How does an antibody grip a helical surface where oily side chains lie among charged ones? That is the problem posed by this site on the 50S ribosomal protein L11 methyltransferase of a Dehalococcoidia bacterium, where leucines, isoleucines and tyrosines share space with several arginines and a couple of acids. All structures here are computed, and each outcome comes from comparing modelled interfaces, with nothing measured.

The target, possibly one domain of the enzyme: MAWQELSITVPHEYVEPVSYLFSRYGKGLSTELAARGQVLLRTYVTTGSRQRMARIDVGIRLIASIEPIGELQIHELPEDEDWQNAWKSHFRILRIGKNLVIKPPGWN

The starting antibody Fv: VH: EVQLVESGGGLVQPGGSLRLSCAASGFTLSNYLMHWVRQAPGKGLEWVASISSGSSSTSYADSVKGRFTISADTSKNTAYLQMNSLRAEDTAVYYCARNPGFDFFGLLTPDQLGIYWGQGTLVTVSS VL: DIQMTQSPSSLSASVGDRVTITCRASQSIYDDLAWYQQKPGKAPKLLIYSASYLQSGVPSRFSGSRSGTDFTLTISSLQPEDFATYYCQQYESLRWTFGQGTKVEIK

Predicted complex (target, then binder):
Amino acid sequence: MAWQELSITVPHEYVEPVSYLFSRYGKGLSTELAARGQVLLRTYVTTGSRQRMARIDVGIRLIASIEPIGELQIHELPEDEDWQNAWKSHFRILRIGKNLVIKPPGWN
Amino acid sequence: EVQLVESGGGLVQPGGSLRLSCAASGFTLSNYLMHWVRQAPGKGLEWVASISSGSSSTSYADSVKGRFTISADTSKNTAYLQMNSLRAEDTAVYYCARNPGFDFFGLLTPDQLGIYWGQGTLVTVSS
Amino acid sequence: DIQMTQSPSSLSASVGDRVTITCRASQSIYDDLAWYQQKPGKAPKLLIYSASYLQSGVPSRFSGSRSGTDFTLTISSLQPEDFATYYCQQYESLRWTFGQGTKVEIK
């Protein structure tokens, strides 16, 4: 079963809504600074998770209807064990504003 | 105002085909998940199919899988239900409905958060 | 699929009575539950969304609440126009499921 990486770059004001969307419907969450005032967010779904993909897509479209944001990017990932283990080892602490920390879904 | 209007219902013999239409206004179809729900005479509500036209994702109830196809034409803001190999048990009023938008910390309006239904179209499958 | 168990299947009540209808989900659906009113020959009318939020234009005698996977629709003072069948519906899953309905009859 292949995995897909979903990613999007958004203005800092929209990091919270996208983080919530990715955390609820995707597996894992990572963030990193991109350009000034822009944040790159990532999550993961399996190729068989059509409900999760649909939920994320329409959620992004609804946020985009308020203000232009980056386009949702979808990349299929290799089906080898090493990438899956590497993803789990790349836990990240998300900062939304100066005081919020969010863990990936599935990590307590 | 958000409005959904179904059409295309009618009388058809078993094994026949019909195509239902759901014309949407007051919102952009590709920003929402859309559903078909049916209600047989004197019975409750049964979900039939869903589509996200944005991601080209579809799902179907087991009772219709392989016989029904949900689709959308975003240029016409219209969803469709193609029904093939119809059976007597498919007799029902068919409604289209819009999934509610996801609340993003108060970013969406009440119209975007609402669940909206059409008035329904009757499909009768009888010899 | 998520099963929605609605009770009772029917009830009779007098104008002015407090009426309670319950719905239980077979797994967590968060607050993604709607209540509908349906009269013969009409489409379902949304009363409550997100378990407890009143839809615009719906009388304030209608209210909804949640406790875990148990959901309740309450009509605080039944009116003659409230004669109808009521359905709960979960929309947490894209595979929507509905309760079997509760027919409310006015004595």

Numbering runs sequentially along each chain. Antibody residues are marked VH or VL, and the rest belong to the target. Each trial modifies the reference, the best design so far, which is initially the starting Fv.

What happens with VH G54Y, G101L and F102E together? In CDR-H2, the backbone of VH G54 hydrogen-bonds to R61. In CDR-H3, VH G101 grazes L62, while VH F102 rests against Y20, R24 and Y25.

Prediction: binding is greatly reduced, and the model cannot place the antibody reliably. Losing an aromatic contact or crowding either glycine position could be responsible.

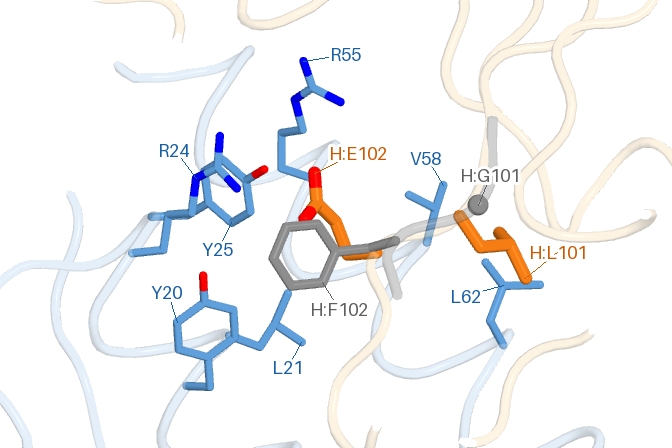
VH F102E and G101L laid onto the earlier pose near Y20, R24, Y25 and L62, with old side chains gray, new ones orange and target residues blue. Only one of the repeated predictions is pictured each time, with dashes for its possible hydrogen bonds; a bond that most other predictions lack is treated as absent in the text.

What does VH F104M do? This CDR-H3 phenylalanine lies on a nonpolar patch made of P17, L21, G59 and I63.

Prediction: binding is essentially unchanged, and the reference stays. Methionine keeps all these contacts except L21, suggesting that the patch does not need a ring.

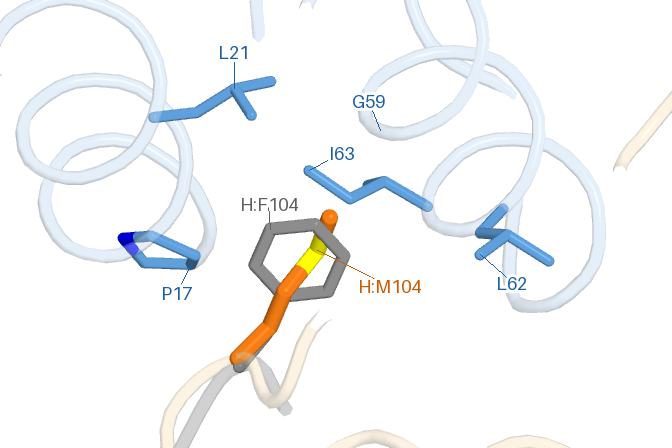
VH F104M beside P17, L21, G59, L62 and I63.

How does VH S30T fare? The serine, in CDR-H1, only brushes R61.

Prediction: the variant scores level with the reference and is set aside. Threonine skims V58 as well as R61, apparently too lightly to matter.

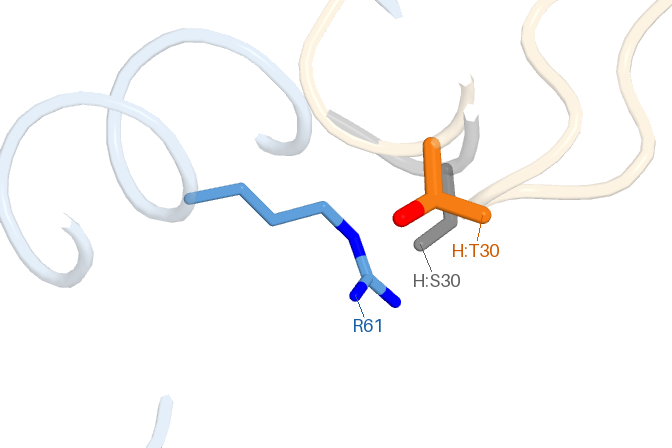
VH S30T next to R61.

What about VL Y30H? This CDR-L1 tyrosine leans on R24.

Prediction: there is no real change, so tyrosine stays. Histidine hardly reaches R24, and VH F104 loses touch with L21, but VL E92 gains a salt bridge to R24. These shifts may cancel.

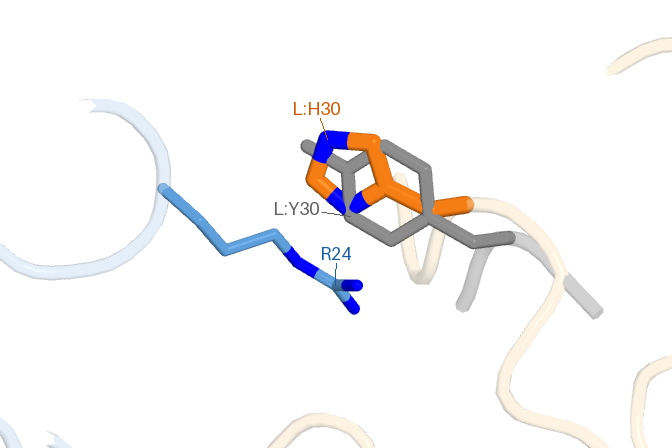
VL Y30H next to R24.

What follows from VH S55R and S57R in CDR-H2? VH S55 sits against D57 and hydrogen-bonds to it through the backbone, while VH S57 lightly touches R50 and A54.

Prediction: the pair scores far below the reference, with no dependable binding pose. Although D57 is acidic, R50 and R61 are nearby, so two long, positive side chains may meet repulsion or simply lack room.

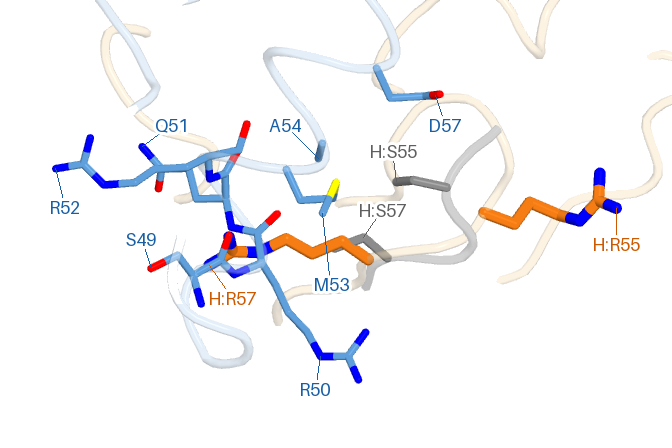
VH S55R and S57R laid onto the earlier pose near R50, M53, A54 and D57.

How do VL S93K and L94T affect CDR-L3? VL S93 grazes Q51 and R55. VL L94 packs against both and makes a backbone hydrogen bond to Q51.

Prediction: binding is sharply reduced, and the docking becomes uncertain. A lysine near R55 is a plausible cause, though the two substitutions are not separated here.

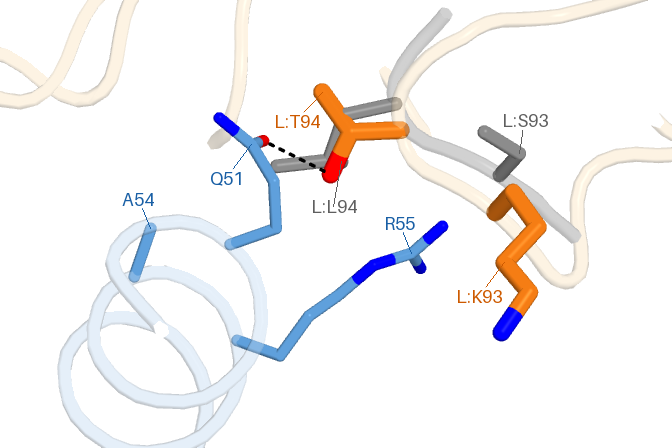
VL S93K and L94T beside Q51, A54 and R55.

What comes of combining VH N99E, F104M and F105D in CDR-H3? VH N99 scarcely meets R55, VH F104 covers the nonpolar patch, and VH F105 lies against E16, P17 and Y20.

Prediction: binding is improved, and all three enter the reference. VH E99 forms a salt bridge with R55, VH M104 covers the whole patch, and VH L107 gains contact with I63. VH D105 still touches Y20 but brings a like charge close to E16. The salt bridge is an attractive explanation, although this trial does not isolate it.

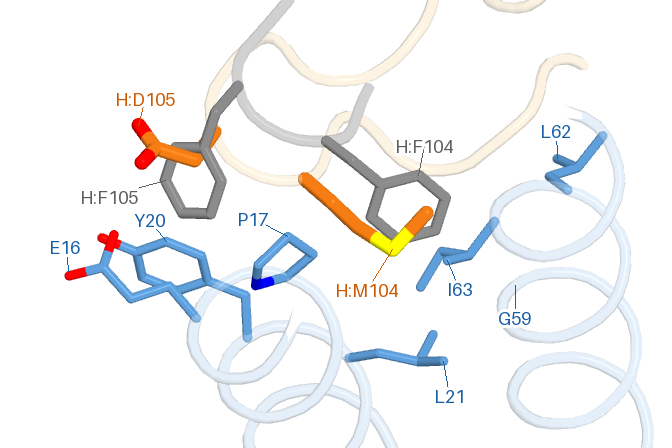
VH F104M and F105D among E16, P17, Y20, L21, G59 and I63.

What is the effect of VH S57I? The serine makes only glancing contact with R50 and A54.

Prediction: the variant is far superior by the score and becomes the reference. Isoleucine nestles against R50, M53 and A54. The modelled complex also gains a backbone hydrogen bond from VH S55 to D57, a hydrogen bond from VL E92 to Q51, and contact between VH D105 and E16. A branched hydrocarbon probably suits this spot because it can cover methionine, alanine and the nonpolar stem of arginine without adding charge.

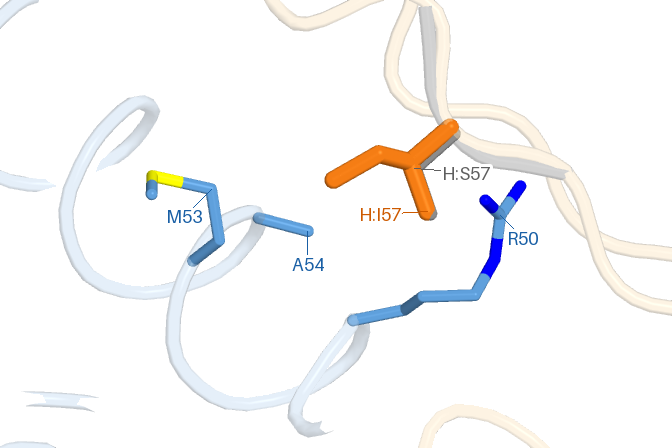
VH S57I beside R50, M53 and A54.

What happens when VH S30T is paired with G101P? VH S30 just reaches R61, and VH G101 just reaches L62.

Prediction: this pair scores above the reference, and both are carried forward. Threonine now packs against R61 and proline against L62. VH L33 picks up A54, while VH D105 stops packing against E16. Proline may also stiffen the loop. Threonine alone made no difference earlier, but in another background, so the credit remains shared.

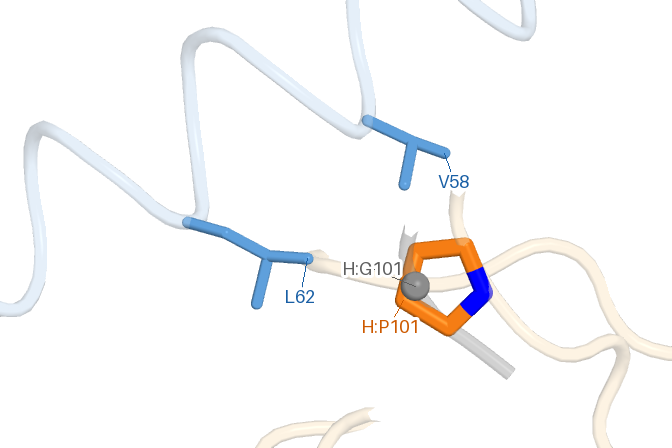
VH G101P beside V58 and L62.

How do VH N31L, VH M104F and VL E92F fare together? VH N31 rests on R61 and VH M104 on the nonpolar patch. VL E92 forms a salt bridge with R24 and backbone hydrogen bonds with Q51 and R55.

Prediction: the result is far inferior by the score, and none is kept. VH L31 adds L62 and VH F104 touches the same patch, but VL F92 retains only the bond to R55. VH L33 also loses A54, and VH D105 leaves Y20 and E16. Since phenylalanine and methionine scored alike at VH 104 earlier, removing the acid beside R24 is a reasonable, unproven suspect.

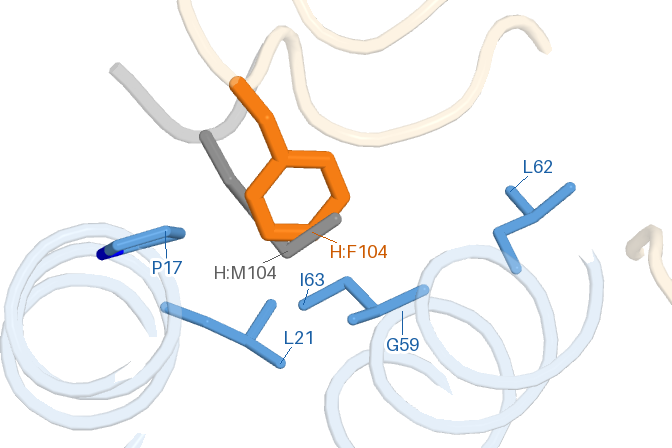
VH M104F beside P17, L21, G59, L62 and I63.

What do VH T30H and N31G do to CDR-H1? Both existing residues lie against R61.

Prediction: binding is reduced, and the reference holds. Histidine hydrogen-bonds to R61, but glycine merely skims V58 and R61. The new bond may not make up for the lost packing.

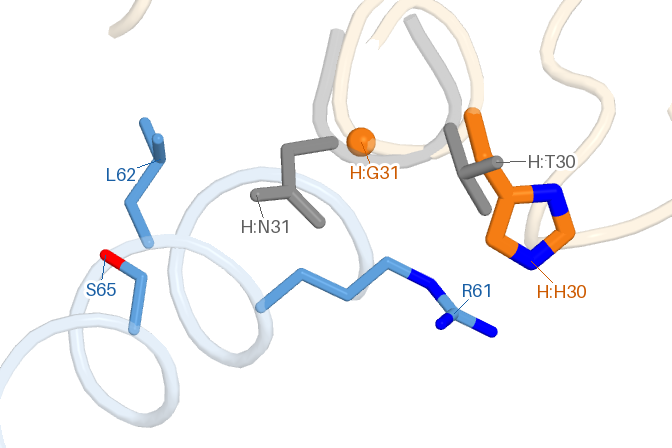
VH T30H and N31G near R61, L62 and S65.

What about VH E99Y on its own? The glutamate is salt-bridged to R55.

Prediction: the variant falls far below the reference and is dropped. Tyrosine finds no stable partner on the target. VH P101 gains backbone hydrogen bonds to Y25 and R55 and contact with V58, while VH F102 loses R24 and VH L33 loses A54. Together with the earlier gain, this argues for an acid facing R55, though tyrosine's bulk may also disturb the loop.

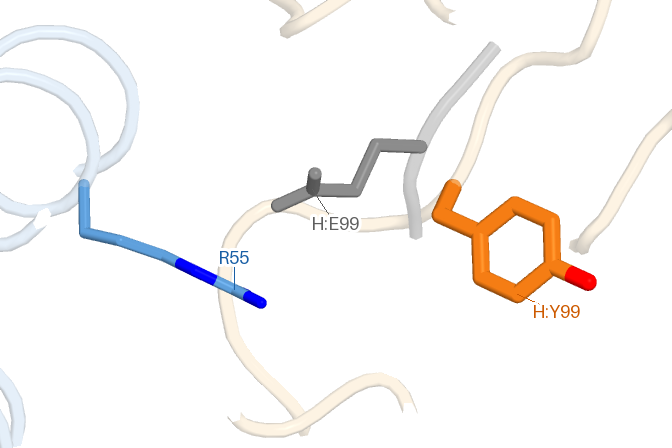
VH E99Y next to R55.

What does VL L94G change? The leucine now lies against Q51 and bonds to it through the backbone.

Prediction: binding is about the same, and leucine stays. Glycine only brushes Q51 and R55, and VL Y91 and E92 lose their backbone bonds to R55. The contacts do not explain why this costs so little.

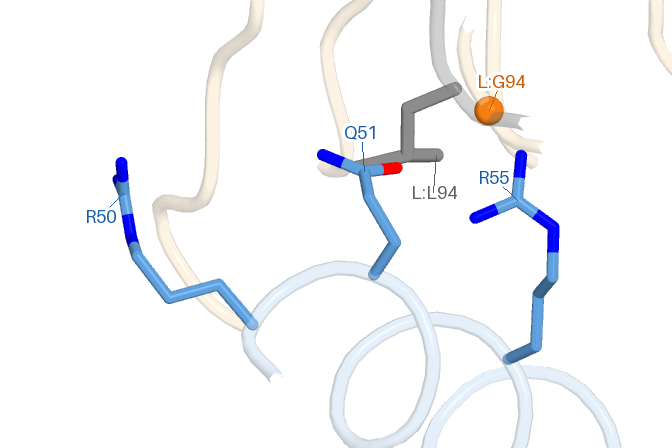
VL L94G near R50, Q51 and R55.

And what of VL L94I, which replaces that same leucine at Q51 with its isomer?

Prediction: the two score alike, so the reference is retained. Isoleucine preserves the packing and backbone bond, and VL S93 adds a hydrogen bond to Q51. With glycine also tolerated, this side chain seems to contribute little, which points tentatively to VL S93K in the earlier paired loss.

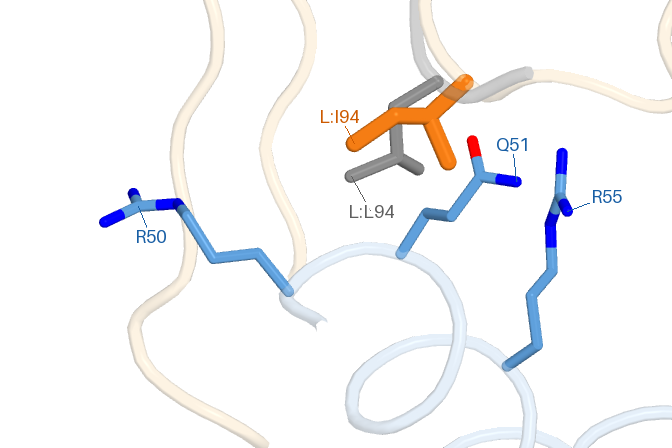
VL L94I near R50, Q51 and R55.

The best design carries VH S30T, S57I, N99E, G101P, F104M and F105D, with VL unaltered. It scores far above the start, and its interface is predicted with confidence.

Its sequence: VH: EVQLVESGGGLVQPGGSLRLSCAASGFTLTNYLMHWVRQAPGKGLEWVASISSGSSITSYADSVKGRFTISADTSKNTAYLQMNSLRAEDTAVYYCAREPPFDMDGLLTPDQLGIYWGQGTLVTVSS VL: DIQMTQSPSSLSASVGDRVTITCRASQSIYDDLAWYQQKPGKAPKLLIYSASYLQSGVPSRFSGSRSGTDFTLTISSLQPEDFATYYCQQYESLRWTFGQGTKVEIK

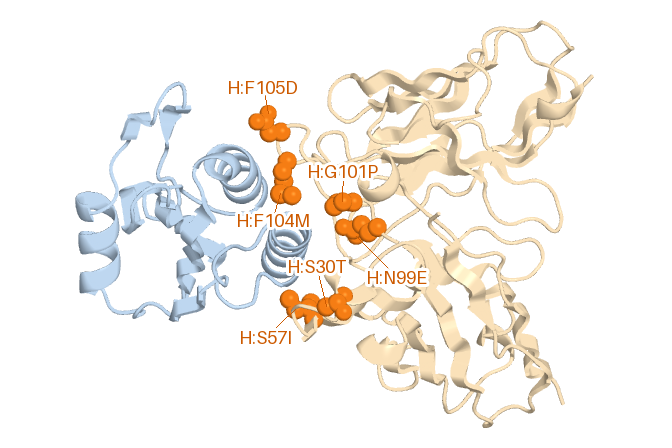
The whole final complex, with the target pale blue, the antibody pale orange and side chains that differ from the start as orange spheres.

For this target, the predictions favor nonpolar packing combined with acids that face arginines. The clearest preferences are isoleucine at VH 57, against R50, M53 and A54, and glutamate at VH 99, opposite R55. VH 104 takes either methionine or phenylalanine over P17, L21, G59 and I63, while VL 94 is permissive.

With less direct support, they favor threonine and asparagine at VH 30 and 31 against R61, proline at VH 101 against L62, an aromatic at VH 102 among Y20, R24 and Y25, and glutamate at VL 92, which joins VL D32 at R24. VH D105 is tolerated near E16 but never shown to help. The modelled losses warn against trading the arginine-facing acids for aromatics and, from combined substitutions only, against adding positive charge in CDR-H2 or CDR-L3, beside a surface already rich in it.